User: The target is the archaeal large ribosomal subunit protein eL33.

Target sequence: MRGIVISYRRGKHTQNNYQVIVQPENVFDKKEASKLVGKKVIWKSPTGKTFVGVITAPHGNKGKVRVRFRKGVPGQMLGKLVTIQ

Starting antibody Fv: VH: EVQLVQSGAEVKKPGSSVKVSCKASGYTFKNYYISWVRQAPGQGLEWMGEIIPKSGTPYYAQKFQGRVTITADESTSTAYMELSSLRSEDTAVYYCARYDQFLLALDYWGQGTLVTVSS VL: NFMLTQPHSVSESPGKTVTISCTRSSGSITSGFVQWYQQRPGSAPTTVIYRGDERFSGVPDRFSGSIDSSSNSASLTISGLKTEDEADYYCQSSEDETDDLVFGGGTKLTVL

Folding the sequences together gives this model.
Amino acid sequence: MRGIVISYRRGKHTQNNYQVIVQPENVFDKKEASKLVGKKVIWKSPTGKTFVGVITAPHGNKGKVRVRFRKGVPGQMLGKLVTIQ
Amino acid sequence: EVQLVQSGAEVKKPGSSVKVSCKASGYTFKNYYISWVRQAPGQGLEWMGEIIPKSGTPYYAQKFQGRVTITADESTSTAYMELSSLRSEDTAVYYCARYDQFLLALDYWGQGTLVTVSS
Amino acid sequence: NFMLTQPHSVSESPGKTVTISCTRSSGSITSGFVQWYQQRPGSAPTTVIYRGDERFSGVPDRFSGSIDSSSNSASLTISGLKTEDEADYYCQSSEDETDDLVFGGGTKLTVL
Repeated sequence: MRGIVISYRRGKHTQNNYQVIVQPENVFDKKEASKLVGKKVIWKSPTGKTFVGVITAPHGNKGKVRVRFRKGVPGQMLGKLVTIQ
Repeated sequence: EVQLVQSGAEVKKPGSSVKVSCKASGYTFKNYYISWVRQAPGQGLEWMGEIIPKSGTPYYAQKFQGRVTITADESTSTAYMELSSLRSEDTAVYYCARYDQFLLALDYWGQGTLVTVSS
Repeated sequence: NFMLTQPHSVSESPGKTVTISCTRSSGSITSGFVQWYQQRPGSAPTTVIYRGDERFSGVPDRFSGSIDSSSNSASLTISGLKTEDEADYYCQSSEDETDDLVFGGGTKLTVL
């Protein structure tokens, strides 16, 4: 399924661990979002580098999810499509 | 070809209610939020609330909580907004608009429905 | 809950450039994206910019959106002004937790 990156969340050690908020396609509430916890989120940069994160929790009540990446993700991910596996 | 067609203008007395319809066509109705936004004469846009027809779950702006009811009928692809206990300050054009989760925007708007509240 | 503050009006001559600001009162402008809508007299609004800086289908490239975290604001910039750009412009963002939509007060653009 696809999703779109909505925003960044700040971590305490921000340069190496980034959290983002993602809106998955056709996911409209917290119950649906909760079923996605543990799934991988994949983004390919314009230069072809692959970034992999994991859905950690629902965010809000309208189907968004929190995603944690292990390495710092570039700002150009904002507003871009990701794959949820 | 996405279209949102609203019901006609209404004149109401204070204390009454109004129910505005918004008929959607050209897309899969249940998969998009329908928002309601009003605009008083000479004033800005004010978000009232929304509904996702797939679940029928409405969300309301705090200002309108208790006075507004938003519903959707999948069989007719129609959303409704009912505002009760009308006051002269509720005189406005009421718009329905489709919310796209990927654009994060109200991408298609109805033509608007003028509701006039006067004695 | 936050407000989005816009100038009440701006004006400029054809061919020139204007910038319409949209300042968030509390919390960060970067907590969500900012959208921009154009409303011509007597008409429903139409989408100009979504997700901060993306142009909606059919919108000329002389329209652009930007975010400035240091001033906690978003901006709509219109270059090469045409008389057809005369309209009201609204910014919009979303509440952080509820996702409720929040509109700015609107800006009347006059092209003289």

Expert: Every structure and binding outcome here comes from computation, not measurement.

User: With each chain numbered sequentially, the first round makes VH I52W, VL E97A and VL D99Y. How does it rank against the baseline, our starting design?

Expert: Below the baseline in predicted binding. VL Tyr99 gives up the aspartate's salt bridge to target Lys64, instead packing against target Ile6, His59 and Lys64 and hydrogen bonding to that histidine. VH Trp52 extends beyond target Phe28 to Asp29 and Glu32, while VH Lys54 loses its contact with that phenylalanine. VL position 97 has no lasting contact either way. The added bulk may not repay the lost charge pair.

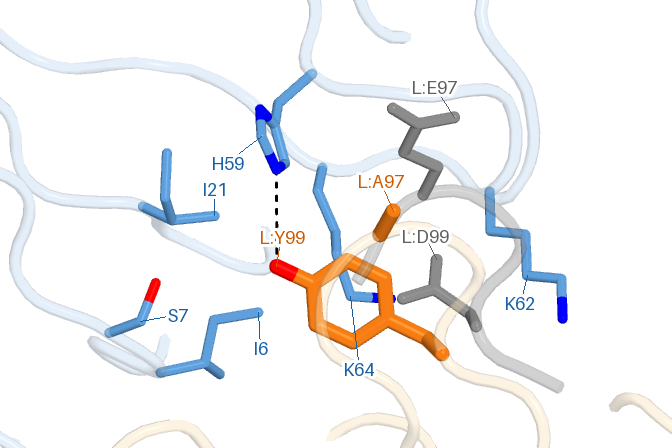
VL D99Y and E97A near target His59, Lys62 and Lys64, with old side chains gray, new ones orange and target residues blue. Dashes in these pictures mark polar contacts in a single prediction; the text follows the consensus of the predictions, so the two can differ.

User: Estimate whether VL R51M improves, impairs or maintains binding.

Expert: It is predicted to impair binding. VL Arg51 rests against target Ile4 and hydrogen bonds to the backbone of target Gly79. Methionine touches both, but its side chain cannot donate that bond, a plausible reason for the decline.

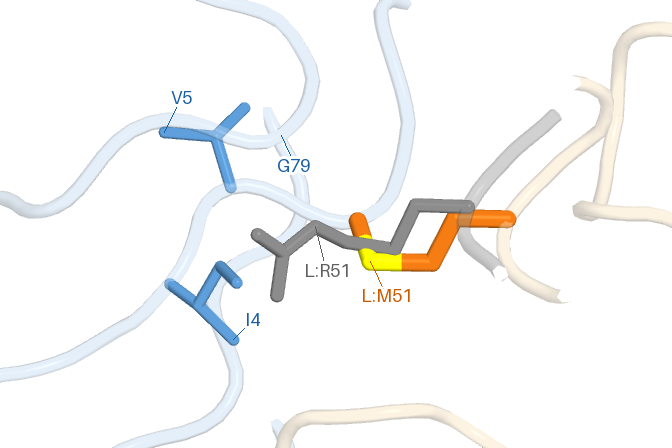
VL R51M beside target Ile4, Val5 and Gly79.

User: Could VL S31R with VL R51A give a tighter hold?

Expert: No, a far looser hold is predicted, with no reliable placement on the target. VL Ser31 only grazes target Ser7 in the baseline, whereas VL Arg51 engages target Ile4 and Gly79. Shortening it to alanine could remove an anchor, though the new arginine may also contribute.

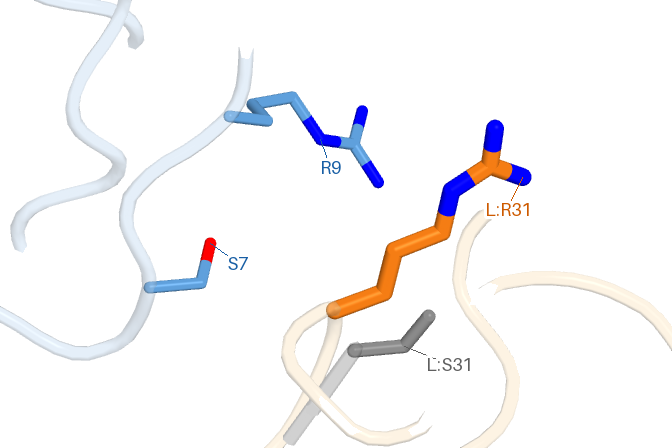
VL S31R near target Ser7 and Arg9.

User: Does a variant with VH Y33K and VL E54P bind less or more avidly than the baseline?

Expert: About equally avidly, by prediction, so the baseline stays. VH Lys33 still lies against target Phe28, though it lacks the tyrosine's hydrogen bond to that backbone. VL Pro54 drops a faint contact with target Lys80. A new bond from VH Gln101 to the backbone of target Asn26 may offset these losses.

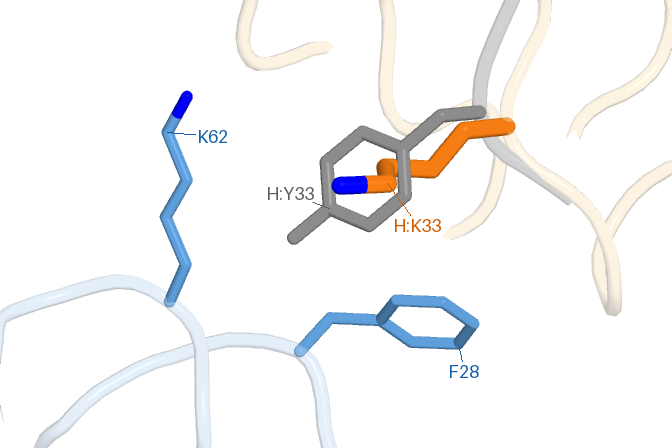
VH Y33K beside target Phe28 and Lys62.

User: Where does VH Y59F rank?

Expert: Roughly level with the baseline in modelled binding, and it is not kept. The ring still meets target Lys62 and now also Asn61, suggesting that the hydroxyl is dispensable in this setting.

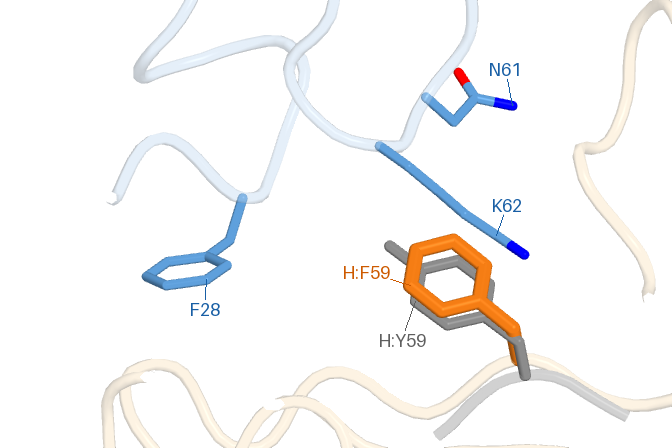
VH Y59F near target Phe28, Asn61 and Lys62.

User: What is the likely effect of VL R51G?

Expert: It is expected to impair binding severely, and no dependable bound arrangement emerges. Glycine removes the side chain that meets target Ile4 and Gly79, and may also loosen its own loop. Since methionine costs less, a long side chain here seems valuable even without the hydrogen bond.

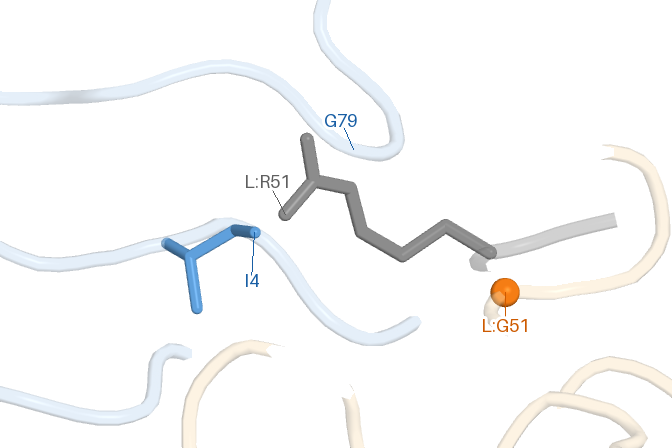
VL R51G beside target Ile4 and Gly79.

User: Could VH I52F and VH Y59N tighten the hold?

Expert: No, the computed hold is looser. VH Phe52 contacts target Phe28 as isoleucine does, but VH Tyr33 and Lys54 stop packing there, and VH Gln101 loses its bond to the backbone of target Val27. VH Asn59 also gives up the ring's contact with target Lys62. Crowding by one change, lost packing from the other, or both could be responsible.

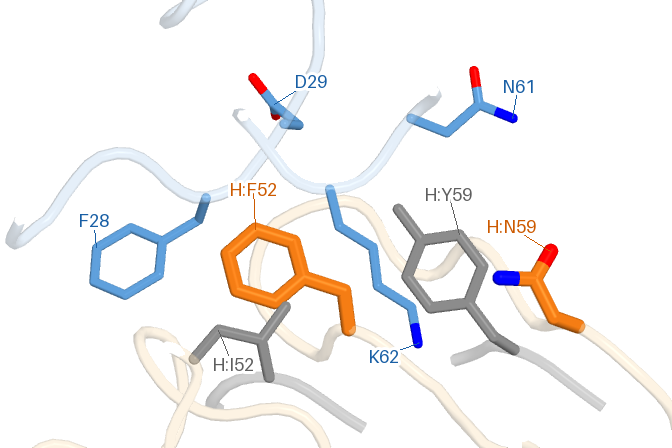
VH I52F and Y59N near target Phe28, Asp29, Asn61 and Lys62.

User: With VH Q101W, VL S31T and VL E54D, is binding less or more avid?

Expert: Less avid, according to the prediction. VH Gln101, in the third heavy-chain loop, fits against target Gln23 and Phe28 and bonds to the backbone of target Val27. Tryptophan lies instead on target Gly3, Ile4 and Glu25, while VL Arg51 loses target Ile4. VL Thr31 skims target Ser7 as serine does, and VL Asp54 loses a marginal touch on target Lys80. The bulky ring may disrupt a polar fit, but its effect is not isolated.

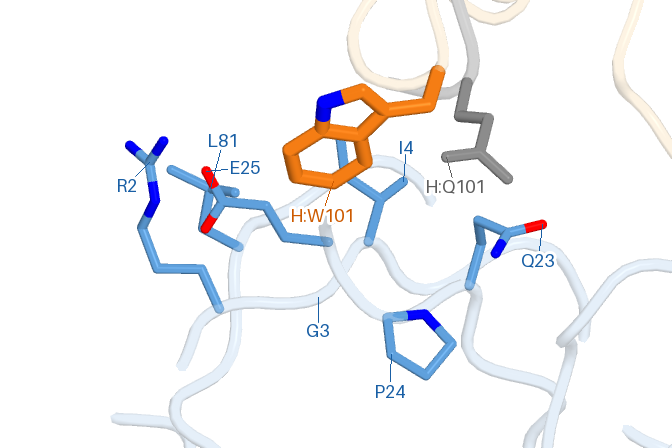
VH Q101W among target Gly3, Ile4, Gln23 and Glu25.

User: How should VH F102M be ranked?

Expert: Above the baseline in predicted binding, so it becomes the new baseline. Methionine keeps the phenylalanine's contacts with target Gly3, Ile4 and Glu25 but sheds target Arg2 and Leu81. VH Asn31 now packs against target Asn26, and VH Lys54 and Gln101 bond to that residue's backbone, although VH Tyr33 loses its bond to target Phe28. A flexible side chain on this strand may let neighboring loops settle more favorably.

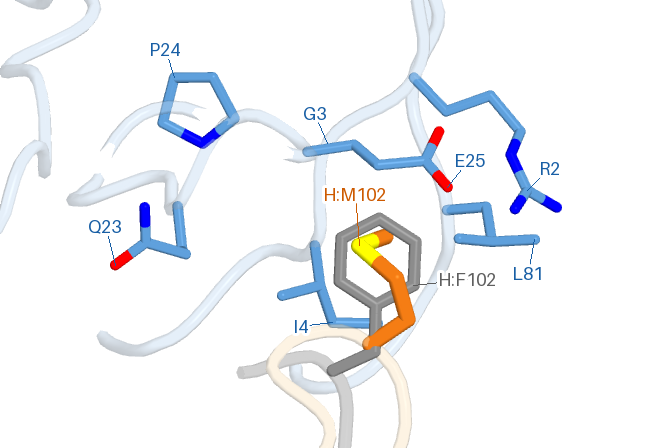
VH F102M among target Arg2, Gly3, Ile4, Glu25 and Leu81.

User: Do VH N31S and VL D99E improve, impair or maintain binding?

Expert: They are predicted to roughly maintain it, and the baseline is unchanged. VH Ser31 only brushes target Asn26, where asparagine packs. The longer VL Glu99 preserves the salt bridge to target Lys64 and adds packing against it and target Lys62. The effects may be small or may cancel.

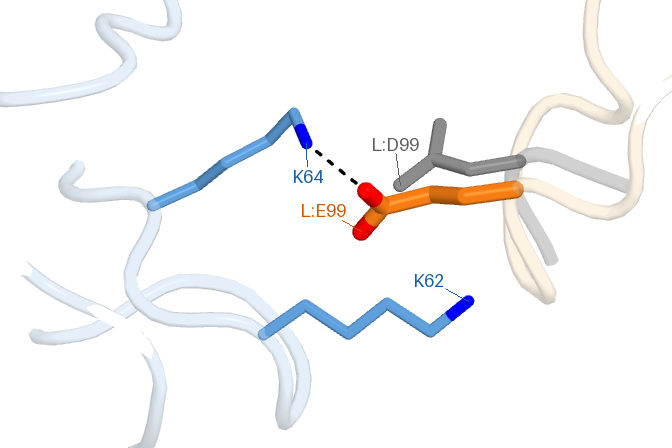
VL D99E beside target Lys62 and Lys64.

User: Could VL D99E paired with VH L104R give a tighter hold?

Expert: Yes, the predicted hold is tighter, and both changes join the baseline. VH Arg104 lies against target Ile6 as leucine does, presumably using its hydrocarbon stem. VL Glu99 keeps the salt bridge to target Lys64 and also packs against it. These similar contacts do not readily explain the gain, and neither change is tested alone.

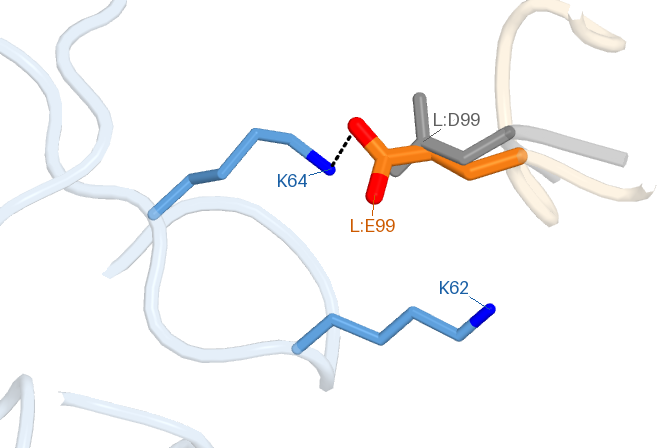
VL D99E with target Lys62 and Lys64.

User: Do VH N31S and VL F33L make binding less or more avid?

Expert: It is modelled as about equally avid, so neither is carried forward from this round. VH Ser31 again weakens contact with target Asn26. VL Leu33 covers the same target Ile6, Leu78 and Gly79 as phenylalanine, and VL Glu54 gains a salt bridge to target Lys80. This hydrophobic patch apparently does not require an aromatic ring.

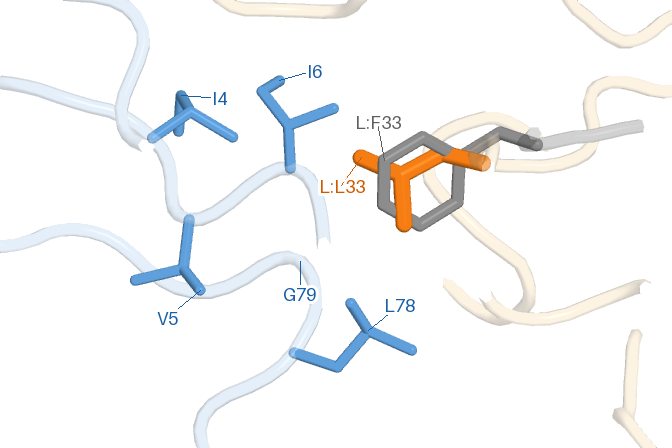
VL F33L beside target Ile6, Leu78 and Gly79.

User: Where does the combination of VH N31V, Y33I and Q101W rank?

Expert: Far below the baseline in predicted binding, with no trustworthy bound structure. In the baseline, VH Asn31 meets target Asn26, VH Tyr33 meets target Phe28, and VH Gln101 bonds to the backbone of target Asn26 and Val27. Replacing them together may strip this target loop of its partners, though no single change can be blamed.

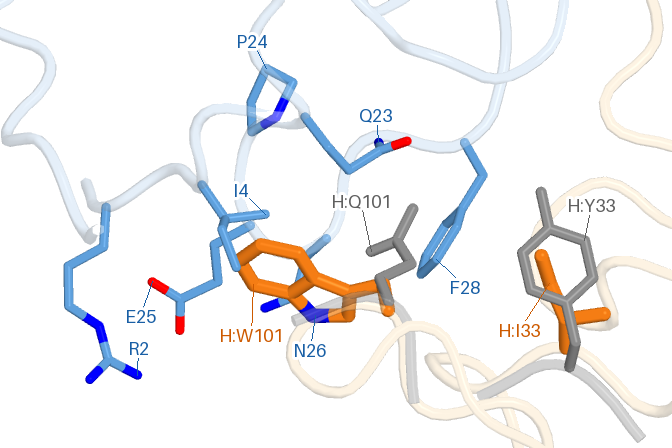
VH Q101W and Y33I near target Gln23, Glu25, Asn26 and Phe28.

User: What do you estimate for VL F33S with VL T98D?

Expert: They are expected to impair binding. Small, polar VL Ser33 no longer holds target Ile6, Leu78 and Gly79. VL Asp98 retains the threonine's bond to target Lys62, which uses the binder's backbone. Uncovering the hydrophobic patch therefore seems the likelier cause.

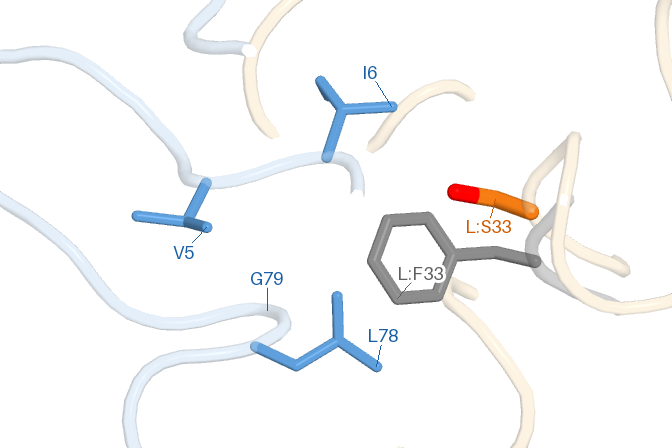
VL F33S beside target Ile6, Leu78 and Gly79.

User: Could VH I52N, VL F33L and VL S94E strengthen the hold?

Expert: Yes, a tighter hold is computed, making this the baseline. VL Glu94 forms a salt bridge to target Lys64, where serine has no stable contact. VL Leu33 preserves the hydrophobic packing, while VH Asn52 touches target Phe28 more lightly than isoleucine. VH Tyr33 and Tyr59 gain bonds to the backbones of target Phe28 and Asn61 respectively, although VL Thr98 loses its bond to target Lys62. The new charge pair is an appealing explanation, but the credit belongs to the set.

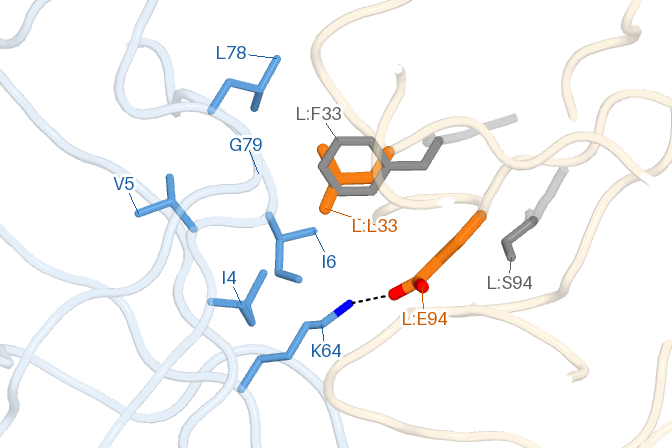
VL F33L and S94E near target Ile6, Lys64, Leu78 and Gly79.

User: Does the variant with VH Q101L and VH R104T bind less or more avidly?

Expert: About equally avidly in the prediction, so the baseline stands. VH Leu101 keeps the packing on target Gln23 and Phe28 without glutamine's hydrogen bonds. VH Thr104 loses arginine's bond to target Gln23 and scarcely reaches target Ile6, but it also removes a positive charge near target Lys64. That relief, with a new salt bridge from VL Glu94 to target Lys62, may balance the losses.

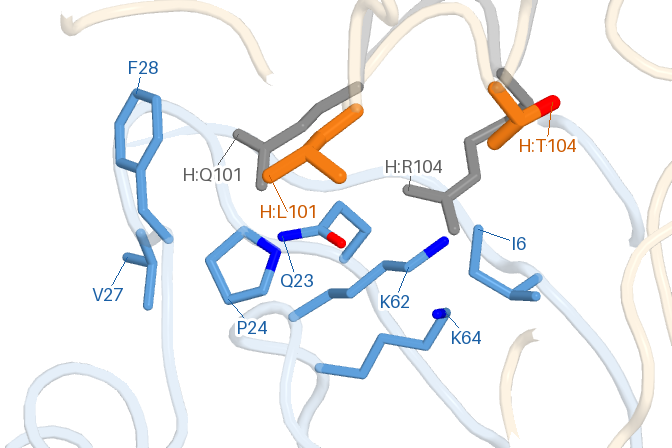
VH Q101L and R104T among target Ile6, Gln23, Phe28, Lys62 and Lys64.

User: Which design is best overall, and what does this target want from a binder?

Expert: The best carries VH I52N, F102M and L104R with VL F33L, S94E and D99E. It is predicted to bind far better than the start, with a confidently modelled interface.

Final sequence: VH: EVQLVQSGAEVKKPGSSVKVSCKASGYTFKNYYISWVRQAPGQGLEWMGEINPKSGTPYYAQKFQGRVTITADESTSTAYMELSSLRSEDTAVYYCARYDQMLRALDYWGQGTLVTVSS VL: NFMLTQPHSVSESPGKTVTISCTRSSGSITSGLVQWYQQRPGSAPTTVIYRGDERFSGVPDRFSGSIDSSSNSASLTISGLKTEDEADYYCQSEEDETEDLVFGGGTKLTVL

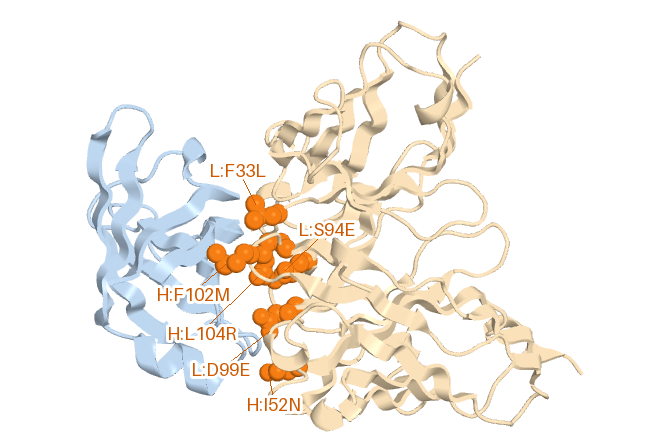
The whole final complex, with the target pale blue, the binder pale orange and side chains that differ from the start as orange spheres.

The predictions favor acidic partners for the target's lysines: VL Glu94 and Glu99 at target Lys64, VH Glu50 at target Lys62, and VL Glu54 at target Lys80. Around target Ile4, they favor long, flexible side chains, with methionine ahead of phenylalanine at VH 102 and arginine ahead of every replacement tried at VL 51. The patch at target Ile6 and Leu78 suits leucine or phenylalanine at VL 33.

Target Phe28 is held by VH Tyr33, Lys54 and Gln101, and target Asn61 and Lys62 by a ring at VH 59. A medium-sized side chain seems to suit VH 101, where leucine paired with VH Thr104 does about as well as glutamine with VH Arg104.

The clearest thing to avoid is stripping the side chain from VL 51. On the less certain evidence of combined changes, the predictions also disfavor large aromatics at VH 52, tryptophan at VH 101, serine at VL 33 and tyrosine in place of the acid at VL 99.